The target is a DUF4298 domain-containing protein from Streptococcus pluranimalium, possibly a single domain of it.

Target sequence: MITNADQNFQLLEDKYHDMKRLIESLSTSLKAFEDHYSDYLILRHFYGSEEWYQAIEQHDKAQLKADILSEDLLYDLIVEHNQLIERFLDLTAKMYKHL

Starting design, a 78-residue minibinder: MSKRERYEVRMEPMRKVVRRILEKFIKVLIDIAVRTGDREKFEELFLGMVRGAYADDDITRADADRFAERFLERLRAR

The predicted pose of the binder on its target:
């Protein structure tokens, strides 16, 4: 028969393993993002560049489809990146209150 | 409207978002700098963020100067 104290420790044990998995998953994704962040910078600097304008004009003439030549999709990626920064800031501020 | 004009129109709200993000950075990084005592580290970090935003055309030069001055002033006040 499981006692009330044993049930409380089992609930804490479950929370510990769940939190450990969440931290490990987040660390893995953050590492991958850090390792490839230079790719984002390439895309960010391409958007609005002279090369980008020339490619869009040529794409319109050739009627080719490419997402990086969409006026919307590359802009939307930049918006998503900036929203991610804001989410990191808000989370970081929360976490630092509990050091 | 030309493609260049559409770019400038779209950049207006993006720069507003970047300015809002930099305001949040000031609040968060000063708090952390004071709590940890690592004031010089977080000053360098914030000024690097401002320089990066200006280099990427996300803020104007005037904005960059104002954010840098505001951070230093508020850090010294704490």
């Amino acid at each position: 028969m499981i006692t009330n104290a044993d049930q409380n420790f089992q609930l804490l044990e479950d929370k510990y393993h769940d939190m450990k998995r969440l931290i490990e998953s987040l660390s893995t994704s953050l590492k991958a993002f850090e390792d490839h962040y230079s790719d984002y910078l390439i895309l960010r600097h391409f958007y609005g560049s002279e090369e980008w304008y020339q490619a869009i004009e040529q794409h319109d003439k050739a009627q080719l489809k490419a997402d990086i030549l969409s006026e919307d999709l590359l802009y939307d990626l930049i918006v998503e990146h900036n929203q991610l920064i804001e989410r990191f800031l808000d989370l970081t501020a929360k976490m630092y209150k509990h050091l | 409207m030309s493609k260049r004009e559409r770019y400038e129109v779209r950049m207006e709200p993006m720069r507003k978002v970047v300015r809002r993000i930099l305001e949040k950075f000031i609040k968060v990084l000063i708090d952390i700098a004071v709590r940890t005592g690592d004031r010089e580290k977080f000053e360098e970090l914030f000024l690097g963020m401002v320089r990066g935003a200006y280099a990427d055309d996300d803020i104007t030069r005037a904005d960059a100067d104002r954010f840098a001055e505001r951070f230093l002033e508020r850090l010294r006040a704490r």

The site is largely helical and mixes acidic residues (Glu50, Asp60, Glu71, Asp72, Glu86, Asp90) with tyrosines (Tyr47, Tyr53, Tyr75, Tyr96). The binder's first helix runs along it, while its second helix and the following loop meet target Arg44 and His45.

All structures and outcomes here come from comparing computed models of the complex, and none is measured. Each trial edits the parent sequence, meaning the best design so far.

## Trial 1

Scoring of Y7W+D56V against the target places it below the parent sequence in predicted binding. In the parent, binder Tyr7 rests against target Tyr47, Gly48 and Tyr53, and binder Asp56 hydrogen-bonds to target Arg44 and His45. The variant cannot be placed reliably, so crowding by tryptophan and lost polarity from valine are only possible causes.

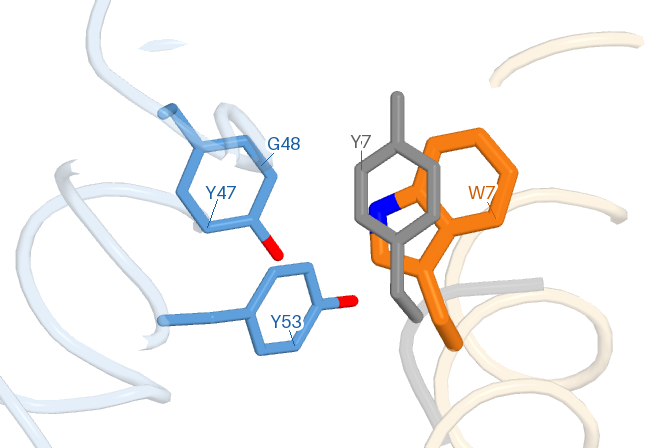
Y7W, with the old side chain gray, the new one orange, and target Tyr47, Gly48 and Tyr53 blue. Dashes in these pictures mark polar contacts in a single prediction; only those that persist from model to model count as bonds in the text.

## Trial 2

Here's what M14R+D58E does to this binder: it lowers predicted affinity. The parent's Met14 lies against target Tyr75 and Ile78, and its loop residue Asp58 pairs with target Arg44. The new geometry is uncertain, but a charged arginine may suit that hydrophobic patch poorly.

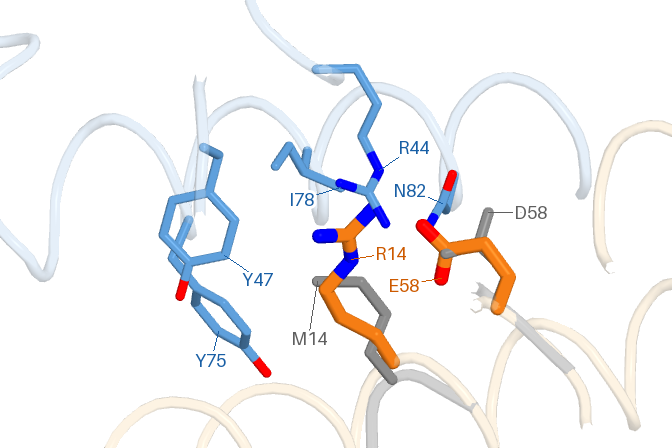
M14R+D58E laid onto the parent's pose, with target Arg44, Tyr75 and Ile78.

## Trial 3

In the model, Y7A+D56S renders the binder less sticky toward the target. No dependable arrangement emerges. Alanine removes the binder's Tyr7 ring and serine removes the charge near target His45; either could matter.

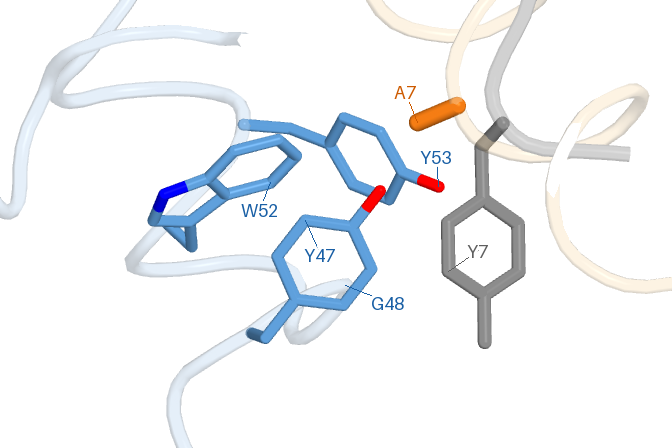
Y7A with target Tyr47, Gly48, Trp52 and Tyr53.

## Trial 4

Summary line: K3Y+V17Q and predicted binding. Direction: sharply upward. Binder Lys3 forms salt bridges with target Asp60 and Glu71. Tyrosine instead hydrogen-bonds to Asp60 and lies against target Glu57 and Glu71, while retaining contact with Tyr53 and Ile56. Mid-helix, binder Val17 has no steady partner, whereas glutamine hydrogen-bonds to target Asn82 and the Val79 backbone. Broader packing and longer polar reach may both help. Both edits enter the parent sequence.

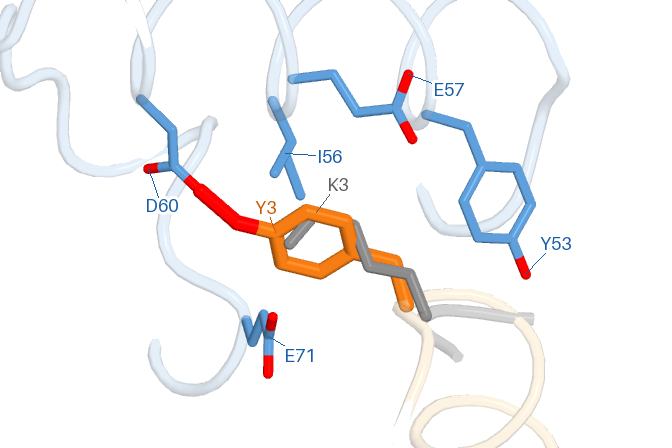
K3Y with target Tyr53, Ile56, Glu57, Asp60 and Glu71.

## Trial 5

Scoring places P13A+D56Y below the parent sequence in predicted binding. Binder position 13 only grazes target Tyr75 either way. Binder Tyr56 keeps the hydrogen bonds to target Arg44 and His45 and adds packing, but binder Arg10 loses hydrogen bonds to target Glu71 and Tyr75. That shift, or the missing negative charge, may outweigh the gain.

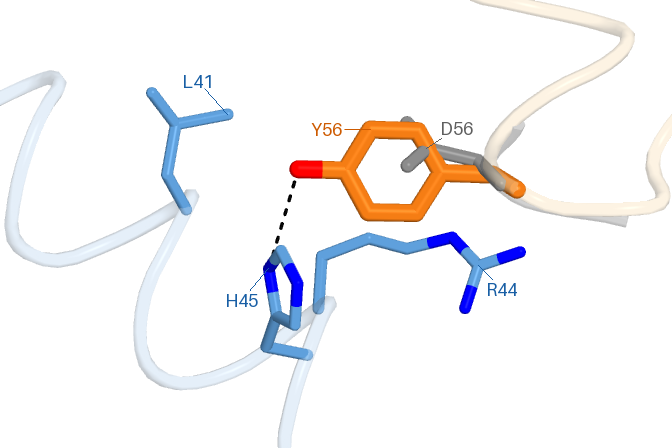
D56Y with target Leu41, Arg44 and His45.

## Trial 6

Here's what Y3N+Y7I does: it greatly lowers predicted affinity. Binder Asn3 hardly reaches the surface tyrosine covers and lacks the bond to target Asp60. Binder Ile7 exchanges target Gly48 for Trp52 and Glu71. Removing both rings probably loosens the fit around target Tyr53.

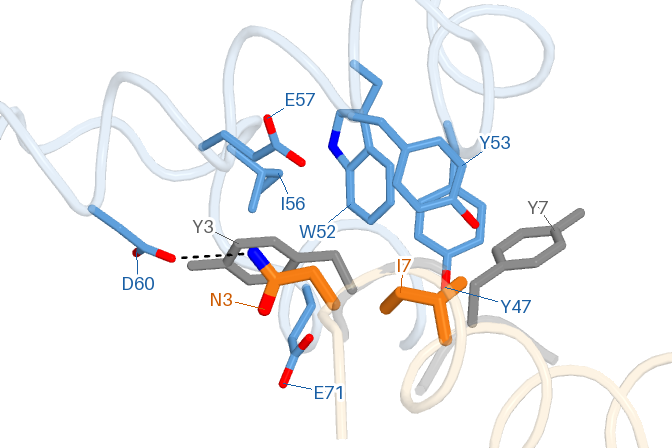
Y3N+Y7I with target Tyr47, Trp52, Tyr53, Ile56 and Asp60.

## Trial 7

As modelled, Y3H+M14L leaves the binder about as sticky as before. Binder His3 retains most of tyrosine's packing and the bond to target Asp60, adding one to Glu71. Binder Leu14 covers target Tyr75 and Ile78 as methionine does. Both look like workable substitutes, but neither is carried forward.

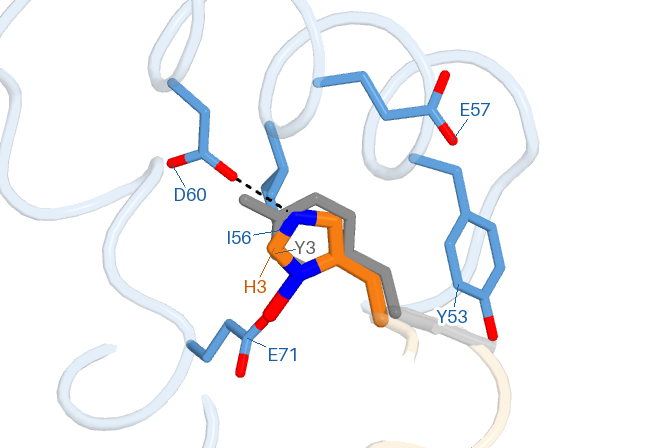
Y3H with target Tyr53, Ile56, Asp60 and Glu71.

## Trial 8

Summary line: R10I+R20A and predicted binding. Direction: steeply downward. The parent's Arg10 and Arg20 form salt bridges with target Asp72 and Glu86, respectively. The variant's placement is unresolved, but neither replacement can pair with an acid, a likely cost on this surface.

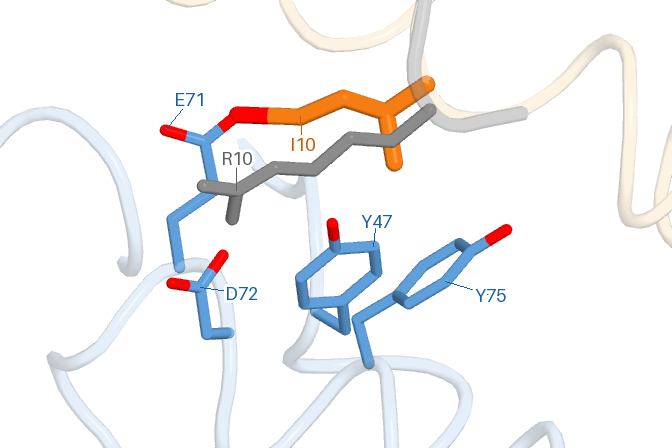
R10I with target Tyr47, Glu71, Asp72 and Tyr75.

## Trial 9

Scoring puts Y7H+V28A far below the parent sequence in predicted binding. Binder His7 keeps tyrosine's partners and adds a hydrogen bond to target Tyr53. Binder Ala28, like valine, touches target Leu89. Both side chains are smaller, but the contacts do not explain the drop.

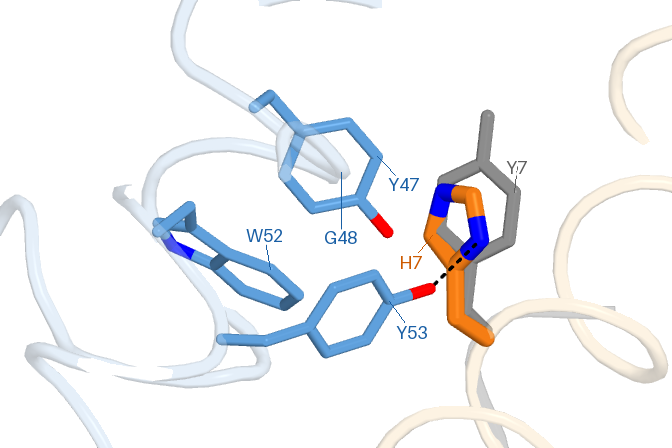
Y7H with target Tyr47, Gly48, Trp52 and Tyr53.

## Trial 10

Here's what I21Y+K24R does: it lowers predicted affinity by a wide margin. Binder Tyr21 still meets target Asn82 and Glu86, and binder Arg24 keeps the salt bridges to target Glu86 and Asp90. However, binder Gln17 loses its bond to target Val79, and binder Arg20 its bridge to Glu86. The bulkier pair may displace these neighbours.

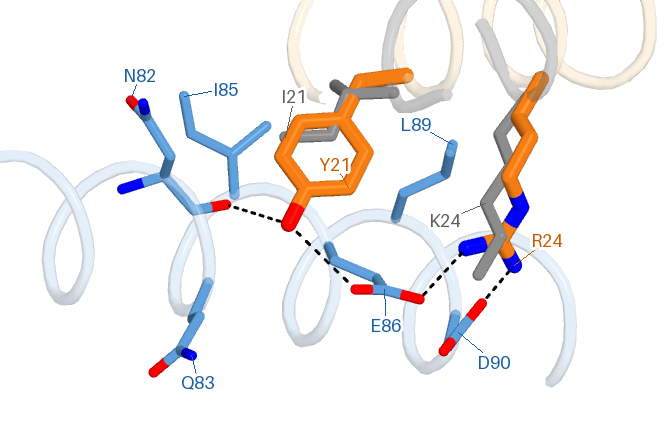
I21Y+K24R with target Asn82, Glu86, Leu89 and Asp90.

## Trial 11

In the model, R10L+D56L makes the binder less sticky toward the target. Binder Leu10 stays against target Tyr75 but gives up Glu71 and Asp72, while binder Leu56 touches target His45 without the hydrogen bond. Hydrophobic contact seems a poor exchange for these polar interactions.

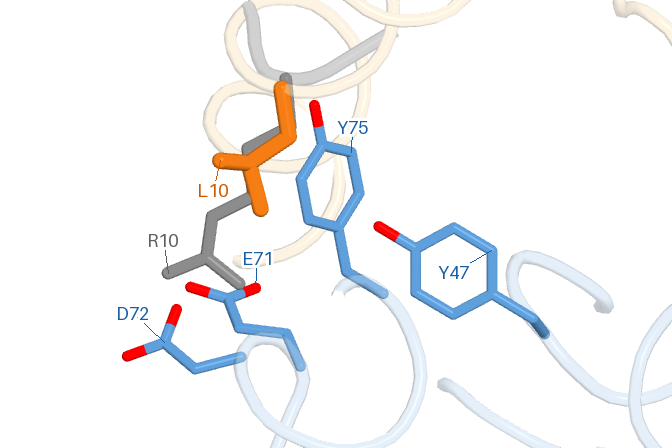
R10L with target Tyr47, Glu71, Asp72 and Tyr75.

## Trial 12

Summary line: F25G+D58S and predicted binding. Direction: upward. Binder Phe25 sits against target Ile85 and Leu89, whereas glycine only brushes Leu89. Binder Ser58 replaces the salt bridge to target Arg44 with a hydrogen bond. Elsewhere, binder Lys24 gains packing against target Leu89 and Asp90, and binder Arg10 loses its bond to target Glu71's backbone. Removing the ring may let the helix settle, though the contacts offer no clear explanation. Both edits enter the parent sequence.

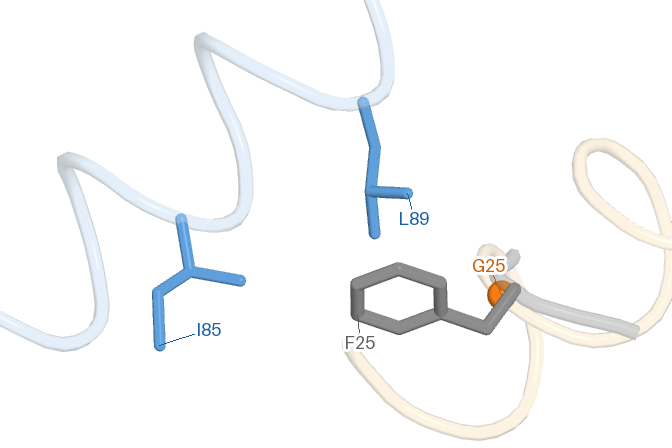
F25G with target Ile85 and Leu89.

## Trial 13

Scoring ranks Y7M+R35K below the parent sequence in predicted binding. Binder Met7 keeps tyrosine's partners and adds target Trp52, and binder Lys35 meets target Tyr96 as arginine does. With contacts so similar, the cause is unclear; a flexible chain may fit less well than a flat ring.

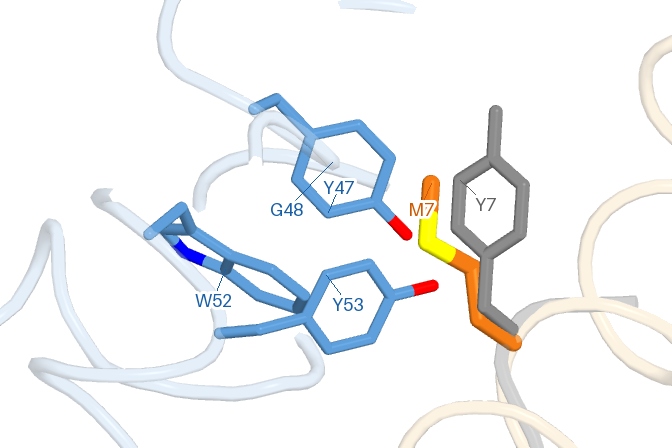
Y7M with target Tyr47, Gly48, Trp52 and Tyr53.

## Trial 14

Here's what R4G+R35V does: it reduces predicted affinity. Binder Arg4 pairs with target Glu50 and leans on Tyr53, and glycine does neither. Binder Val35 still reaches target Tyr96. Position 4 is the likelier cause, though it is not isolated.

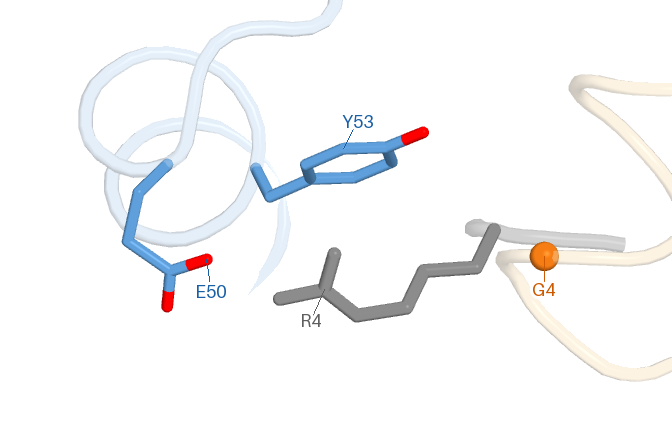
R4G with target Glu50 and Tyr53.

## Trial 15

As modelled, R4L+R10H renders the binder less sticky. Binder Leu4 loses arginine's hold on target Glu50 and Tyr53. Binder His10 leaves target Glu71 and offers Asp72 a hydrogen bond in place of a salt bridge. Poorer charge pairing is a plausible reason.

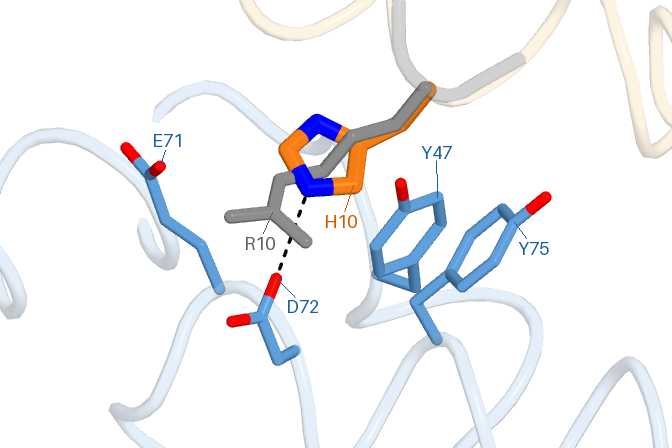
R10H with target Tyr47, Glu71, Asp72 and Tyr75.

## Trial 16

Summary line: R10L+M11I and predicted binding. Direction: sharply downward. Binder Leu10 again keeps target Tyr75 and loses Glu71 and Asp72. Binder Met11 skims target Arg44, Tyr47 and Tyr75, while isoleucine makes no lasting contact. The lost salt bridge probably contributes, and branched isoleucine may also suit the helix less well.

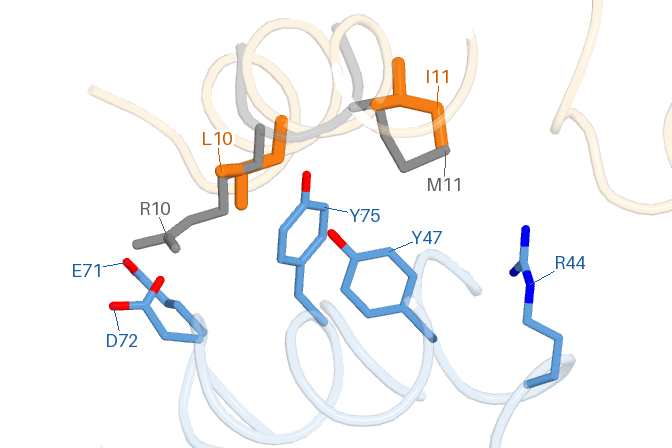
R10L+M11I with target Arg44, Tyr47, Glu71, Asp72 and Tyr75.

## Trial 17

Scoring places R4H+I32W below the parent sequence in predicted binding. Binder His4 keeps target Tyr53 but loses the Glu50 salt bridge. Binder Trp32 retains target Tyr96 and extends to Leu99, while binder Val28 loses target Ala93. The added reach apparently does not repay these losses.

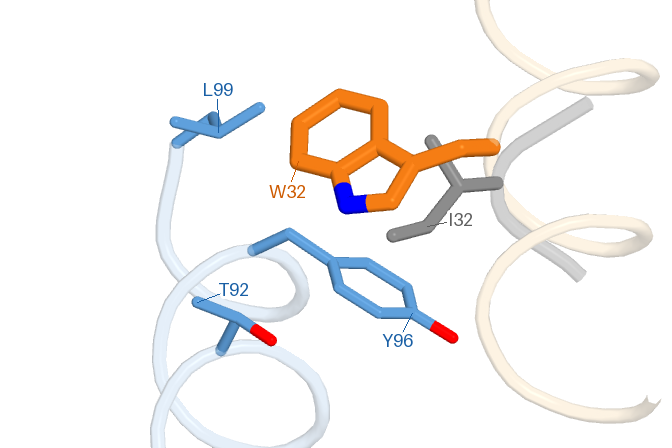
I32W with target Thr92, Tyr96 and Leu99.

## Final design and target preferences

The best design carries K3Y+V17Q+F25G+D58S and ranks far above the start in predicted binding, with a confidently modelled interface.

Final sequence: MSYRERYEVRMEPMRKQVRRILEKGIKVLIDIAVRTGDREKFEELFLGMVRGAYADDSITRADADRFAERFLERLRAR

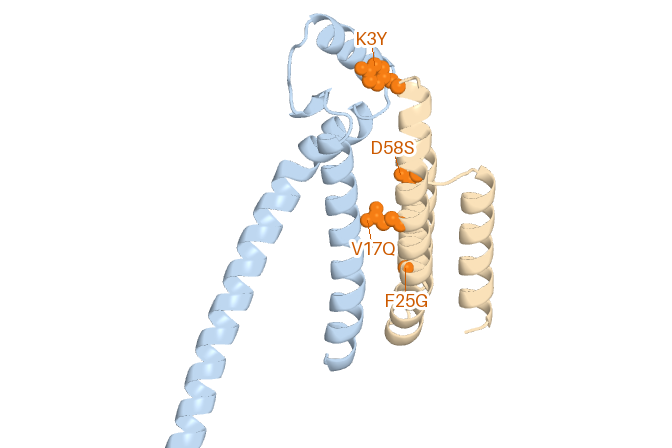
The final complex, target pale blue and binder pale orange, with side chains that differ from the start as orange spheres.

Because the edits come in pairs, preferences at single positions are inferences. The predictions favor a long first helix that offers rings to the patch around target Tyr53. Binder position 3 suits a hydrogen-bonding ring, tyrosine or histidine, and position 7 fares best as tyrosine. They also favor positive charges opposite the target's acids: binder Arg4, Arg6, Arg10, Arg20 and Lys24 face target Glu50, Glu71, Asp72, Glu86 and Asp90, respectively.

Between and beyond these charges, the favored binder has methionine or leucine at 14, glutamine at 17 to reach target Val79 and Asn82, and moderately sized hydrophobic residues at 21, 28 and 32. It keeps Asp56 beside target Arg44 and His45, and takes Gly25 together with Ser58. The predictions argue against replacing binder Tyr7 or Asp56, removing the arginines at 4 and 10, putting charge at 14, or adding bulky rings at 21 and 32.